# A nanobody against a bacterial toxin

The target, a bacterial toxin or one domain of it: MSKKYFLTRKAAIDFENIIKYTLEEWGLNQVSIYQNQLKNRLNAIVTFPDLGRKHPKLTTDIYYVSEGKHYIFYRQCDDGIEILRFLHHQMDIIKHISDEL

The starting nanobody: QVQLQESGGGLVQPGGSLTLSCAASGYTISNYKVGWFRQAPGKENEGVAAIRVRDGRTTYADSVKGRFTISRDNAKDTVYLRMNSLKPEDTAIYYCASFNPDPDSDDDRDYWGQGTQVTVSS

Predicted complex (target, then binder):
């Protein structure tokens, strides 16, 4: 596969915070499990980015999938997908993603 | 209660064929997008084939085009992956997953199966 995923600055921070929180709450073994699950989800959607769903109140070029307690928001670009945010299911999606757009 | 289950994996020689099944229970798969994915030892997960079940539109990874065929049987809530001309590089755990395309649905979860092993070795 020549296509890849790329994290925005905010997405990278989101990912680091998820890892930090998981370590503090659940320990290193759960960090390894959840980190691999998130990365596997990202690699899966690179091949077929239109498998994700659209949010009815976001622009039509933004898709998302879920893994564990988080949504992964992304858009398609020429050489892969751009990961916009990892947002916890309980967060206000519109509020937190509108600044990135 | 809601699950996907893969079956049909096994050991096969290079050049052989195998058909995987992905059966849905607890929901009707016909309104979903379904994909097959695989992960080989030491490698990252990758997409193999996908189908939009409602209209039957298919997409394939370049590495499997012409060798693999994804299909559906809505009466059985099952999606199939027919794999022909198998190569050692196709050795992996194969997973199916379903994705709800309805943007207005309250059910925004993706469902993944447990995986089935395919080994291509002489």
């Amino acid at each position: 596969m020549s296509k890849k995923y790329f994290l925005t600055r905010k997405a990278a921070i989101d990912f680091e915070n998820i890892i930090k929180y998981t370590l503090e709450e659940w320990g290193l073994n759960q960090v390894s499990i959840y980190q691999n699950q998130l990365k596997n989800r990202l690699n899966a959607i690179v091949t077929f980015p239109d498998l994700g769903r659209k949010h009815p109140k976001l622009t039509t070029d933004i898709y998302y999938v879920s893994e564990g307690k988080h949504y992964i928001f992304y858009r398609q670009c020429d050489d892969g997908i751009e990961i916009l945010r990892f947002l916890h299911h309980q967060m206000d999606i519109i509020k937190h993603i509108s600044d990135e757009l | 209660q809601v699950q996907l289950q893969e079956s049909g994996g096994g050991l096969v020689q290079p050049g052989g064929s195998l058909t995987l099944s992905c059966a849905a229970s607890g929901y009707t798969i016909s309104n979903y997008k379904v994909g097959w994915f695989r992960q080989a030892p030491g490698k990252e997960n990758e997409g193999v084939a996908a189908i939009r079940v409602r209209d039957g539109r298919t997409t394939y990874a370049d590495s499997v085009k012409g060798r693999f065929t994804i299909s559906r049987d809505n009466a059985k809530d099952t999606v199939y992956l027919r794999m022909n001309s198998l190569k050692p590089e196709d050795t992996a755990i194969y997973y199916c997953a379903s994705f709800n395309p309805d943007p207005d649905s309250d059910d925004d979860r993706d469902y993944w199966g447990q995986g089935t092993q395919v080994t291509v070795s002489s």

The site spans a target helix around N40 to T47, a loop from F48 to R53, and strand residues including S66 and Y71. The nanobody's framework meets the helix, CDR1 and CDR2 face the loop, and CDR3 reaches across the loop to the strands. Numbering is sequential along each chain, with no antibody scheme.

Every structure and outcome here is a computer prediction, and none comes from an experiment. Each variant adds nanobody mutations to the incumbent, the best design so far, and is compared with it.

## CDR1 and CDR3

What happens with K to M at position 33, N to W at 100 and R to L at 109? In CDR1, K33 hydrogen-bonds to the backbone of target D50 and rests against L51. In CDR3, N100 and R109 only graze target R53, with R109 also brushing S66.

Result: Computed binding goes down sharply, and the variant cannot be placed reliably on the target. Methionine lacks lysine's hydrogen-bonding tip and tryptophan adds bulk, so either could contribute.

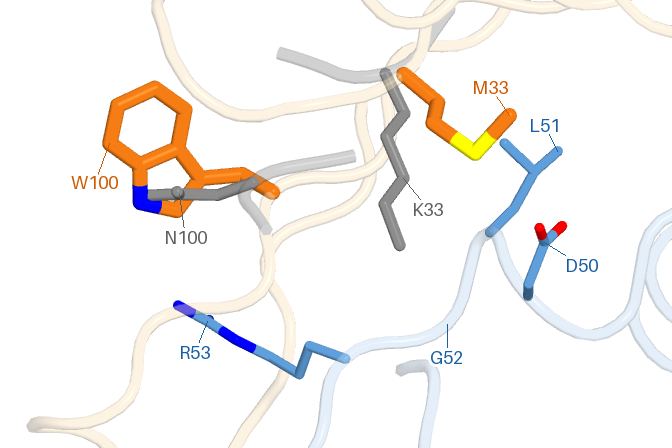
K to M at 33 and N to W at 100, overlaid on the earlier pose near target D50 to R53, with old side chains gray, new ones orange and target residues blue. Throughout, dashed lines are the polar contacts of just the one model drawn; some don't hold up in repeat predictions, and the text doesn't count them.

How about S to N at position 105, D to N at 108 and D to R at 110? S105 has no lasting contact. D108 hydrogen-bonds to target R53 and Y71, and D110 to the backbone of target S66.

Result: The variant is predicted to bind far worse, with no dependable binding position. Removing two acids and adding an arginine plausibly makes CDR3 a poor neighbour for the positive target R53.

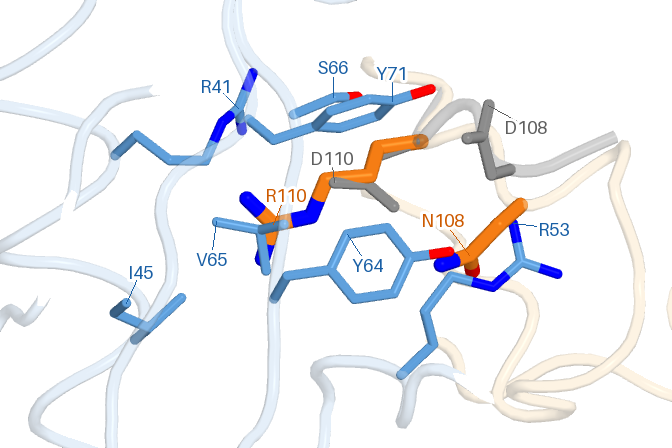
D to R at 110 and D to N at 108, overlaid on the earlier pose near target R53, S66 and Y71.

What do K to R at position 33 and D to T at 102 do? K33 bonds to the target's loop backbone, while D102 just skims target R53.

Result: The pair is expected to hurt badly, leaving the docking uncertain. Arginine keeps the charge, but its broad tip may not fit where lysine's does. The lost acid could also matter.

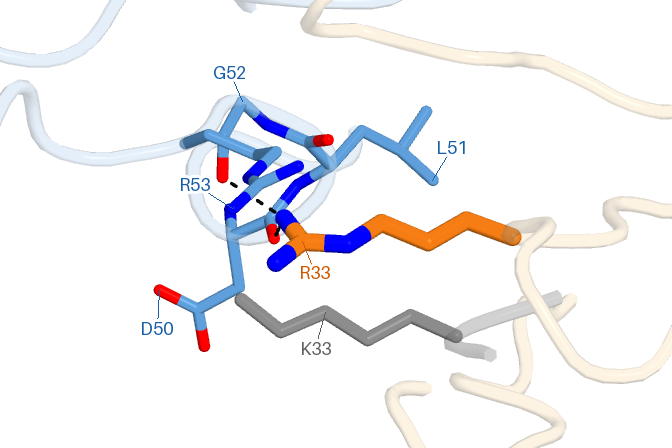
K to R at 33 beside target D50, L51, G52 and R53.

## CDR2 and target D50

What follows from R to Y at position 52, in CDR2, and P to Q at 101, in CDR3? Neither original residue touches the target consistently.

Result: This variant comes out ahead in the prediction and becomes the incumbent. Y52 hydrogen-bonds to target D50 and lies against D50 and L51, while Q101 makes no lasting contact. Elsewhere, K33 gains a bond to the target L51 backbone, F99 reaches target V65, and D110 bonds through its own backbone to target S66. Tyrosine's ring and hydroxyl seem suited to this part-greasy, part-polar patch, though losing the proline may also help by relaxing CDR3.

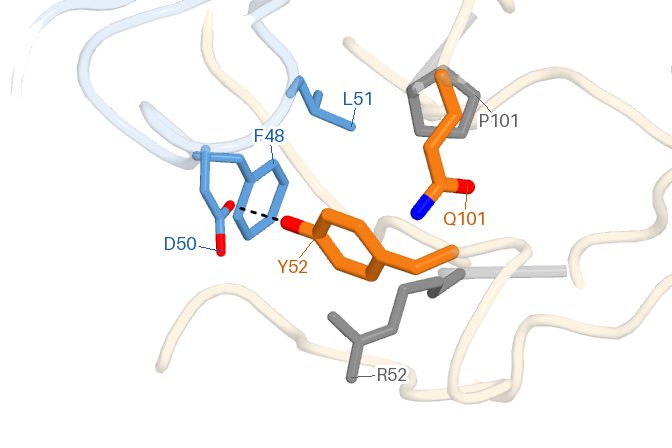
R to Y at 52 and P to Q at 101, with target F48, D50 and L51.

Where do G to L at position 35 and Y to H at 52 lead? G35 has no regular target contact, and Y52 sits against target D50 and L51.

Result: They are predicted to impair binding severely, and no trustworthy complex emerges. Histidine may be too short to stand in for tyrosine, or leucine may crowd a spot that had no side chain.

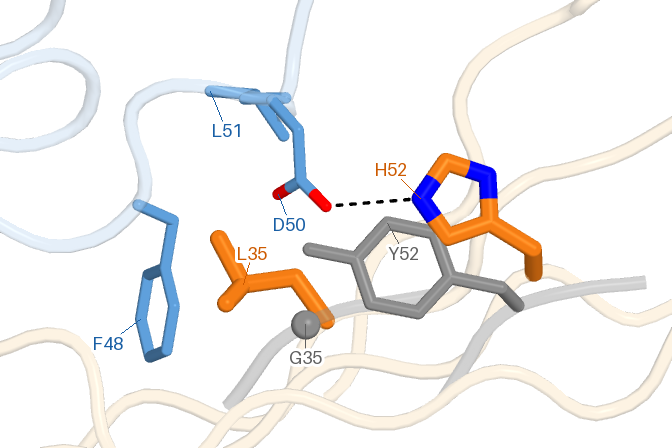
Y to H at 52 and G to L at 35, with target F48, D50 and L51.

## Around target R53

What about N to D at position 100 and S to E at 105? In the incumbent, both residues touch target R53 only lightly.

Result: Computed binding goes up, and both mutations are carried forward. D100 settles against target R53, whereas E105 has no steady partner. D110 gains a salt bridge to that arginine, D108 bonds to it through the backbone as D102 stops doing so, and P103 meets target P56. Extra negative charge probably favors this arrangement around the arginine.

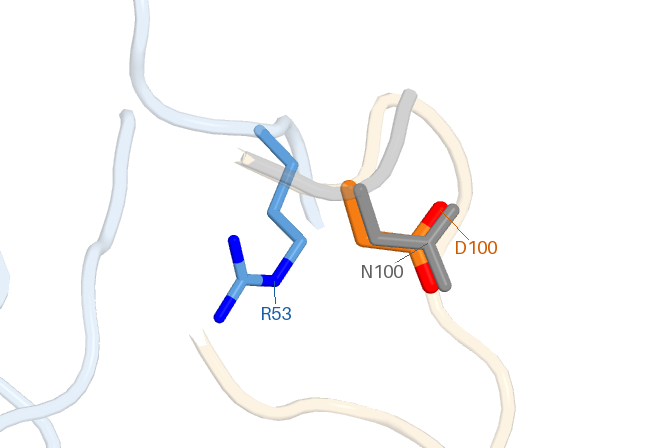
N to D at 100 beside target R53.

How does the design fare with K to I at position 33, D to N at 100 and R to K at 109? K33 now bonds to the backbone of target D50, L51 and G52. D100 leans on target R53, and R109 brushes target R53, S66, G68 and H89.

Result: It falls far behind in the prediction, and its placement is unresolved. Isoleucine's side chain cannot hydrogen-bond to the loop, and asparagine gives up a charge near the arginine. Both are plausible costs.

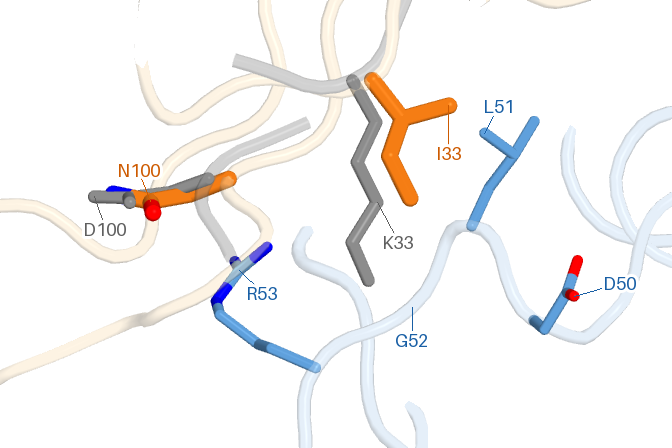
K to I at 33 and D to N at 100, overlaid on the earlier pose near target D50 to R53.

What comes of Y to F at position 52 and D to N at 110? Y52 hydrogen-bonds to target D50. D110 forms a salt bridge with target R53 and hydrogen-bonds to S66.

Result: Predicted binding is much worse, with no clear docking. Both mutations preserve shape while removing a polar feature, a hydroxyl or a charge, which suggests that at least one of those features matters.

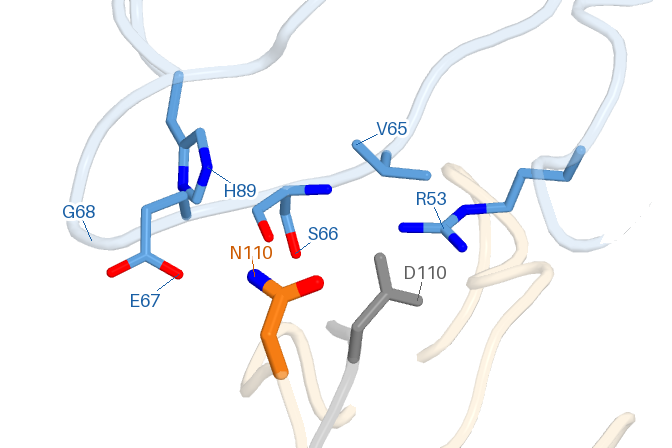
D to N at 110, overlaid on the earlier pose near target R53 and S66.

What if K to I at position 33 and D to N at 100 come with R to K at 54? K33 and D100 contact the target's loop as before, and R54 in CDR2 has no consistent partner.

Result: Again computed binding drops steeply and the complex is uncertain. Suspicion falls on the two shared mutations. Since N100 is tolerated in earlier incumbents, isoleucine at 33 is the likelier problem.

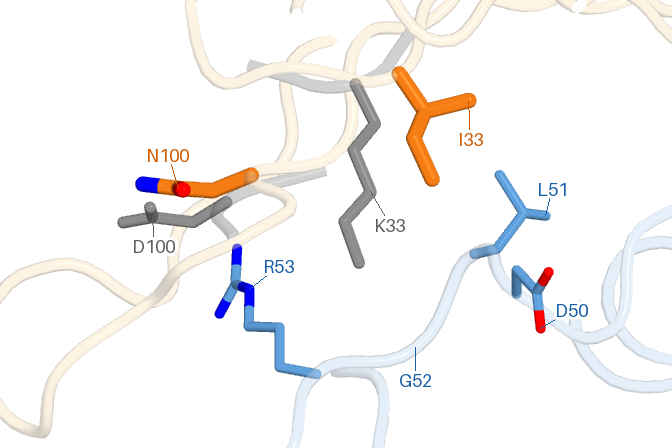
K to I at 33 and D to N at 100, with target D50, L51, G52 and R53.

What is the effect of D to Q at position 102 and D to T at 110? D102 grazes target R53, while D110 links target R53 and S66.

Result: These mutations are expected to hurt greatly, and the nanobody finds no convincing position. Threonine can hydrogen-bond but cannot form a salt bridge, a likely cost alongside the charge lost at 102.

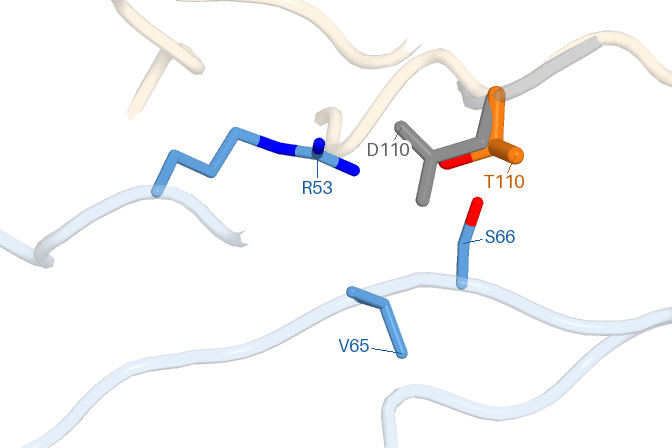
D to T at 110, overlaid on the earlier pose near target R53, V65 and S66.

How do F to D at position 99, D to N at 108 and R to K at 109 compare? F99 nestles among target I45, L51 and V65. D108 pairs with target R53 and hydrogen-bonds to Y64 and Y71, while R109 makes only glancing contacts.

Result: The variant is predicted to bind far worse and has no reliable orientation. Putting a charge into a hydrophobic patch is probably expensive, and neutralizing D108 may add to the cost.

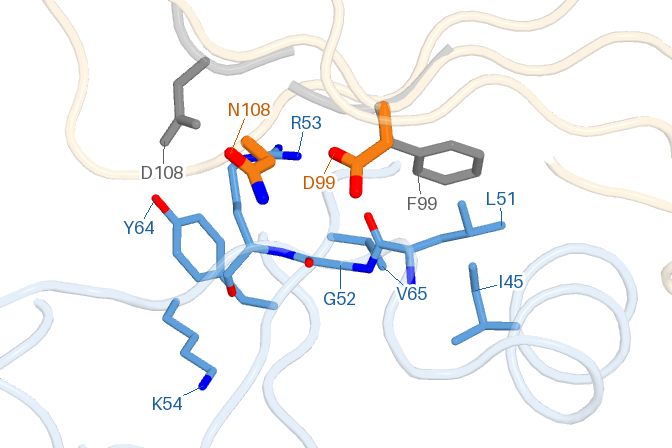
D to N at 108 and F to D at 99, overlaid on the earlier pose near target I45, L51, R53, Y64 and V65.

## Position 33 and the target's loop backbone

What happens with K to N at position 33, D to G at 104 and R to L at 109? K33 bonds along the target backbone from D50 to G52, D104 has no lasting contact, and R109 skims the target around R53 and S66.

Result: The mutations are predicted to improve binding, making this the new incumbent. N33 keeps a bond to the target L51 backbone and still rests on L51. G104 stays clear of the target, and L109 makes only light contact. Q101 now bonds to the backbone of target L51 and G52, although D100 no longer presses on target R53, nor P103 on target P56. The shorter asparagine may leave room for Q101, but no mutation is tested alone.

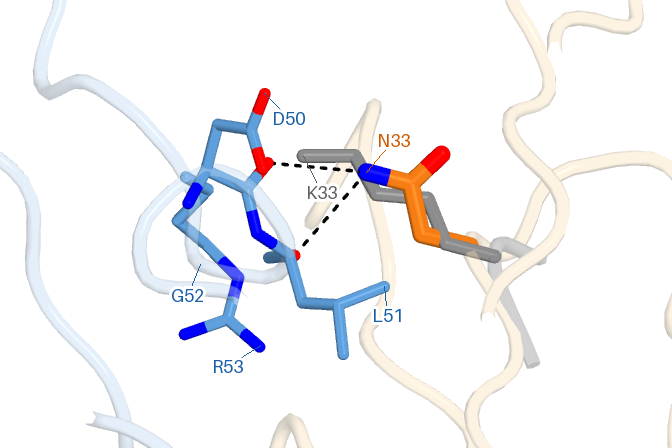
K to N at 33 beside target D50, L51, G52 and R53.

And N to K at position 33, D to N at 100 and L to R at 109? N33 bonds to the target L51 backbone, D100 bonds through its own backbone to target R53, and L109 brushes target R53 and S66.

Result: This variant comes out behind in the prediction. K33 bonds to the backbone of target D50 and G52, N100 and R109 touch only lightly, and D108 gains a bond to target Y71. Q101 loses its backbone partners, which fits the idea that it competes with K33 for the loop. The added positive charge may count too.

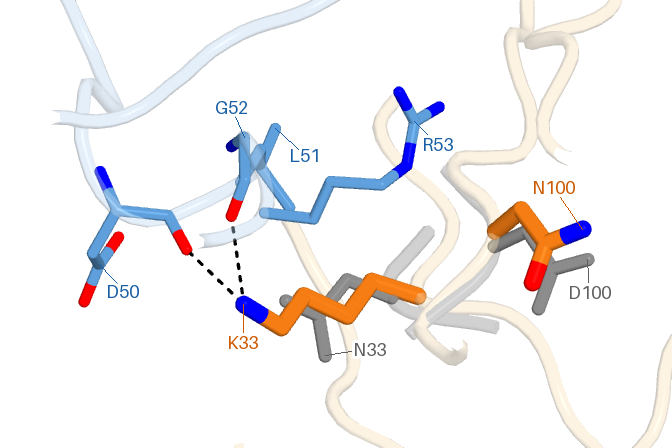
N to K at 33 and D to N at 100, with target D50, L51, G52 and R53.

## From target F48 to S66

What do Y to R at position 52 and T to H at 59 bring? In CDR2, Y52 covers target D50 and L51, and T59 rests on target F48.

Result: Computed binding goes down by a wide margin. R52 does form a salt bridge with target D50, and H59 bonds to D50 while touching F48. But framework F37 moves from target L51 to F48, E44 and G47 lose target N43 and T47, and S98 and F99 meet target R41. The new polar contacts apparently do not repay the lost ring and the disturbed framework.

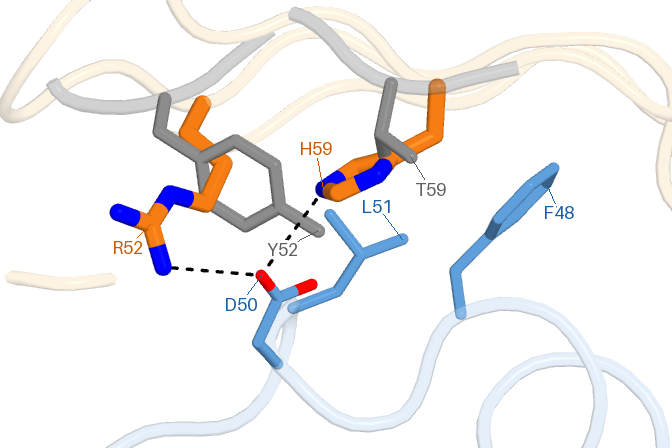
Y to R at 52 and T to H at 59, with target F48, D50 and L51.

How about D to Q at position 100, Q to S at 101 and D to H at 110? All three contact target R53. Q101 also bonds to the backbone of target L51 and G52, and D110 to target S66.

Result: The combination is expected to hurt heavily, and the nanobody shifts on the target. Q100 lies against target R53, S101 hardly reaches it, and H110 touches target S66 while its backbone bonds to target R41. N33 loses its bond to target L51, and F37 and E44 lose target L51 and N43. Removing the acids and shortening residue 101 probably releases CDR3 from the loop.

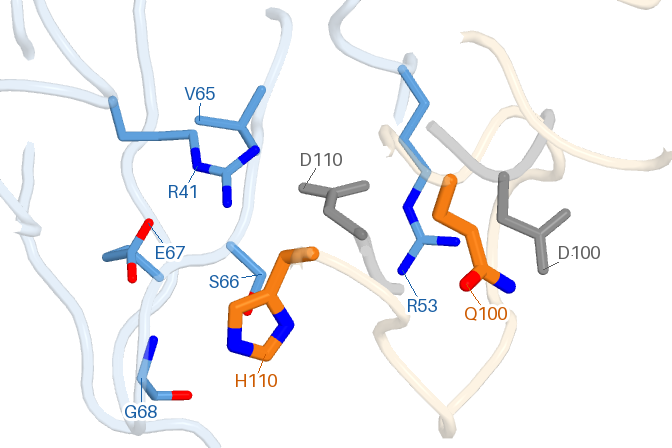
D to H at 110 and D to Q at 100, with target R41, R53 and S66.

What follows from Y to K at position 52, Q to W at 101 and P to Y at 103? Y52 contacts target D50 and L51, Q101 bonds to the loop backbone, and P103 sits against target R53.

Result: Predicted binding falls far below the incumbent's, with no credible placement. Lysine lacks tyrosine's flat face, and two large rings may crowd the loop.

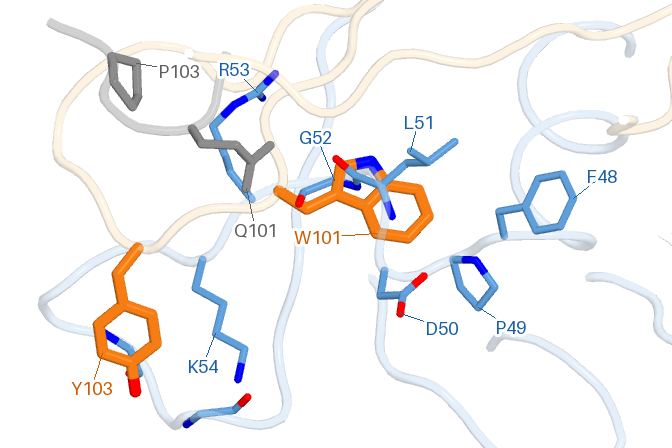
Q to W at 101 and P to Y at 103, overlaid on the earlier pose near target D50, L51, G52 and R53.

## The whole interface

The best design carries N33, Y52, D100, Q101, G104, E105 and L109. It is predicted to bind far better than the start, and its interface is modelled with confidence.

Its sequence: QVQLQESGGGLVQPGGSLTLSCAASGYTISNYNVGWFRQAPGKENEGVAAIYVRDGRTTYADSVKGRFTISRDNAKDTVYLRMNSLKPEDTAIYYCASFDQDPGEDDDLDYWGQGTQVTVSS

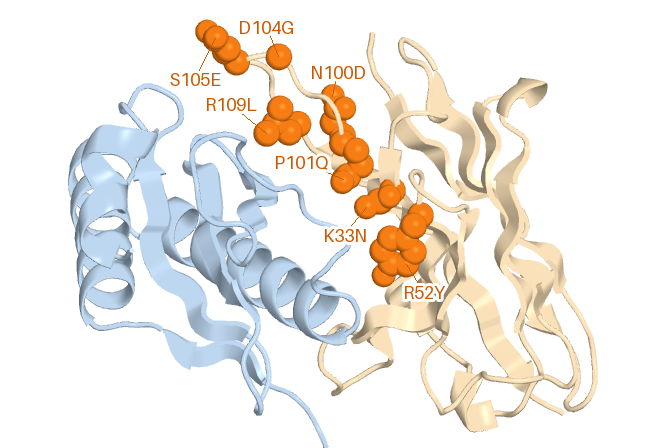
The final complex, with the target pale blue, the nanobody pale orange and side chains that differ from the start as orange spheres.

The predictions favor hydrophobic cover for target L51 from nanobody F37, A50, Y52 and F99, with the framework seated along the target helix. Target D50 is served by the hydrogen bond from nanobody Y52 and a salt bridge from R57. The target backbone at L51 and G52 suits neutral hydrogen-bond donors, here nanobody N33 and Q101. Near target R53 and S66, an acidic CDR3 is favored, with D110 linking the two and D100 and D108 alongside.

Because mutations always come in groups, the warnings are inferences. The predictions argue against hydrophobic or bulkier residues at nanobody position 33, charge at 99, large rings at 100, 101 and 103, and replacing Y52 or D108. Above all they favor keeping D110, since every variant that replaces it is predicted to bind far worse.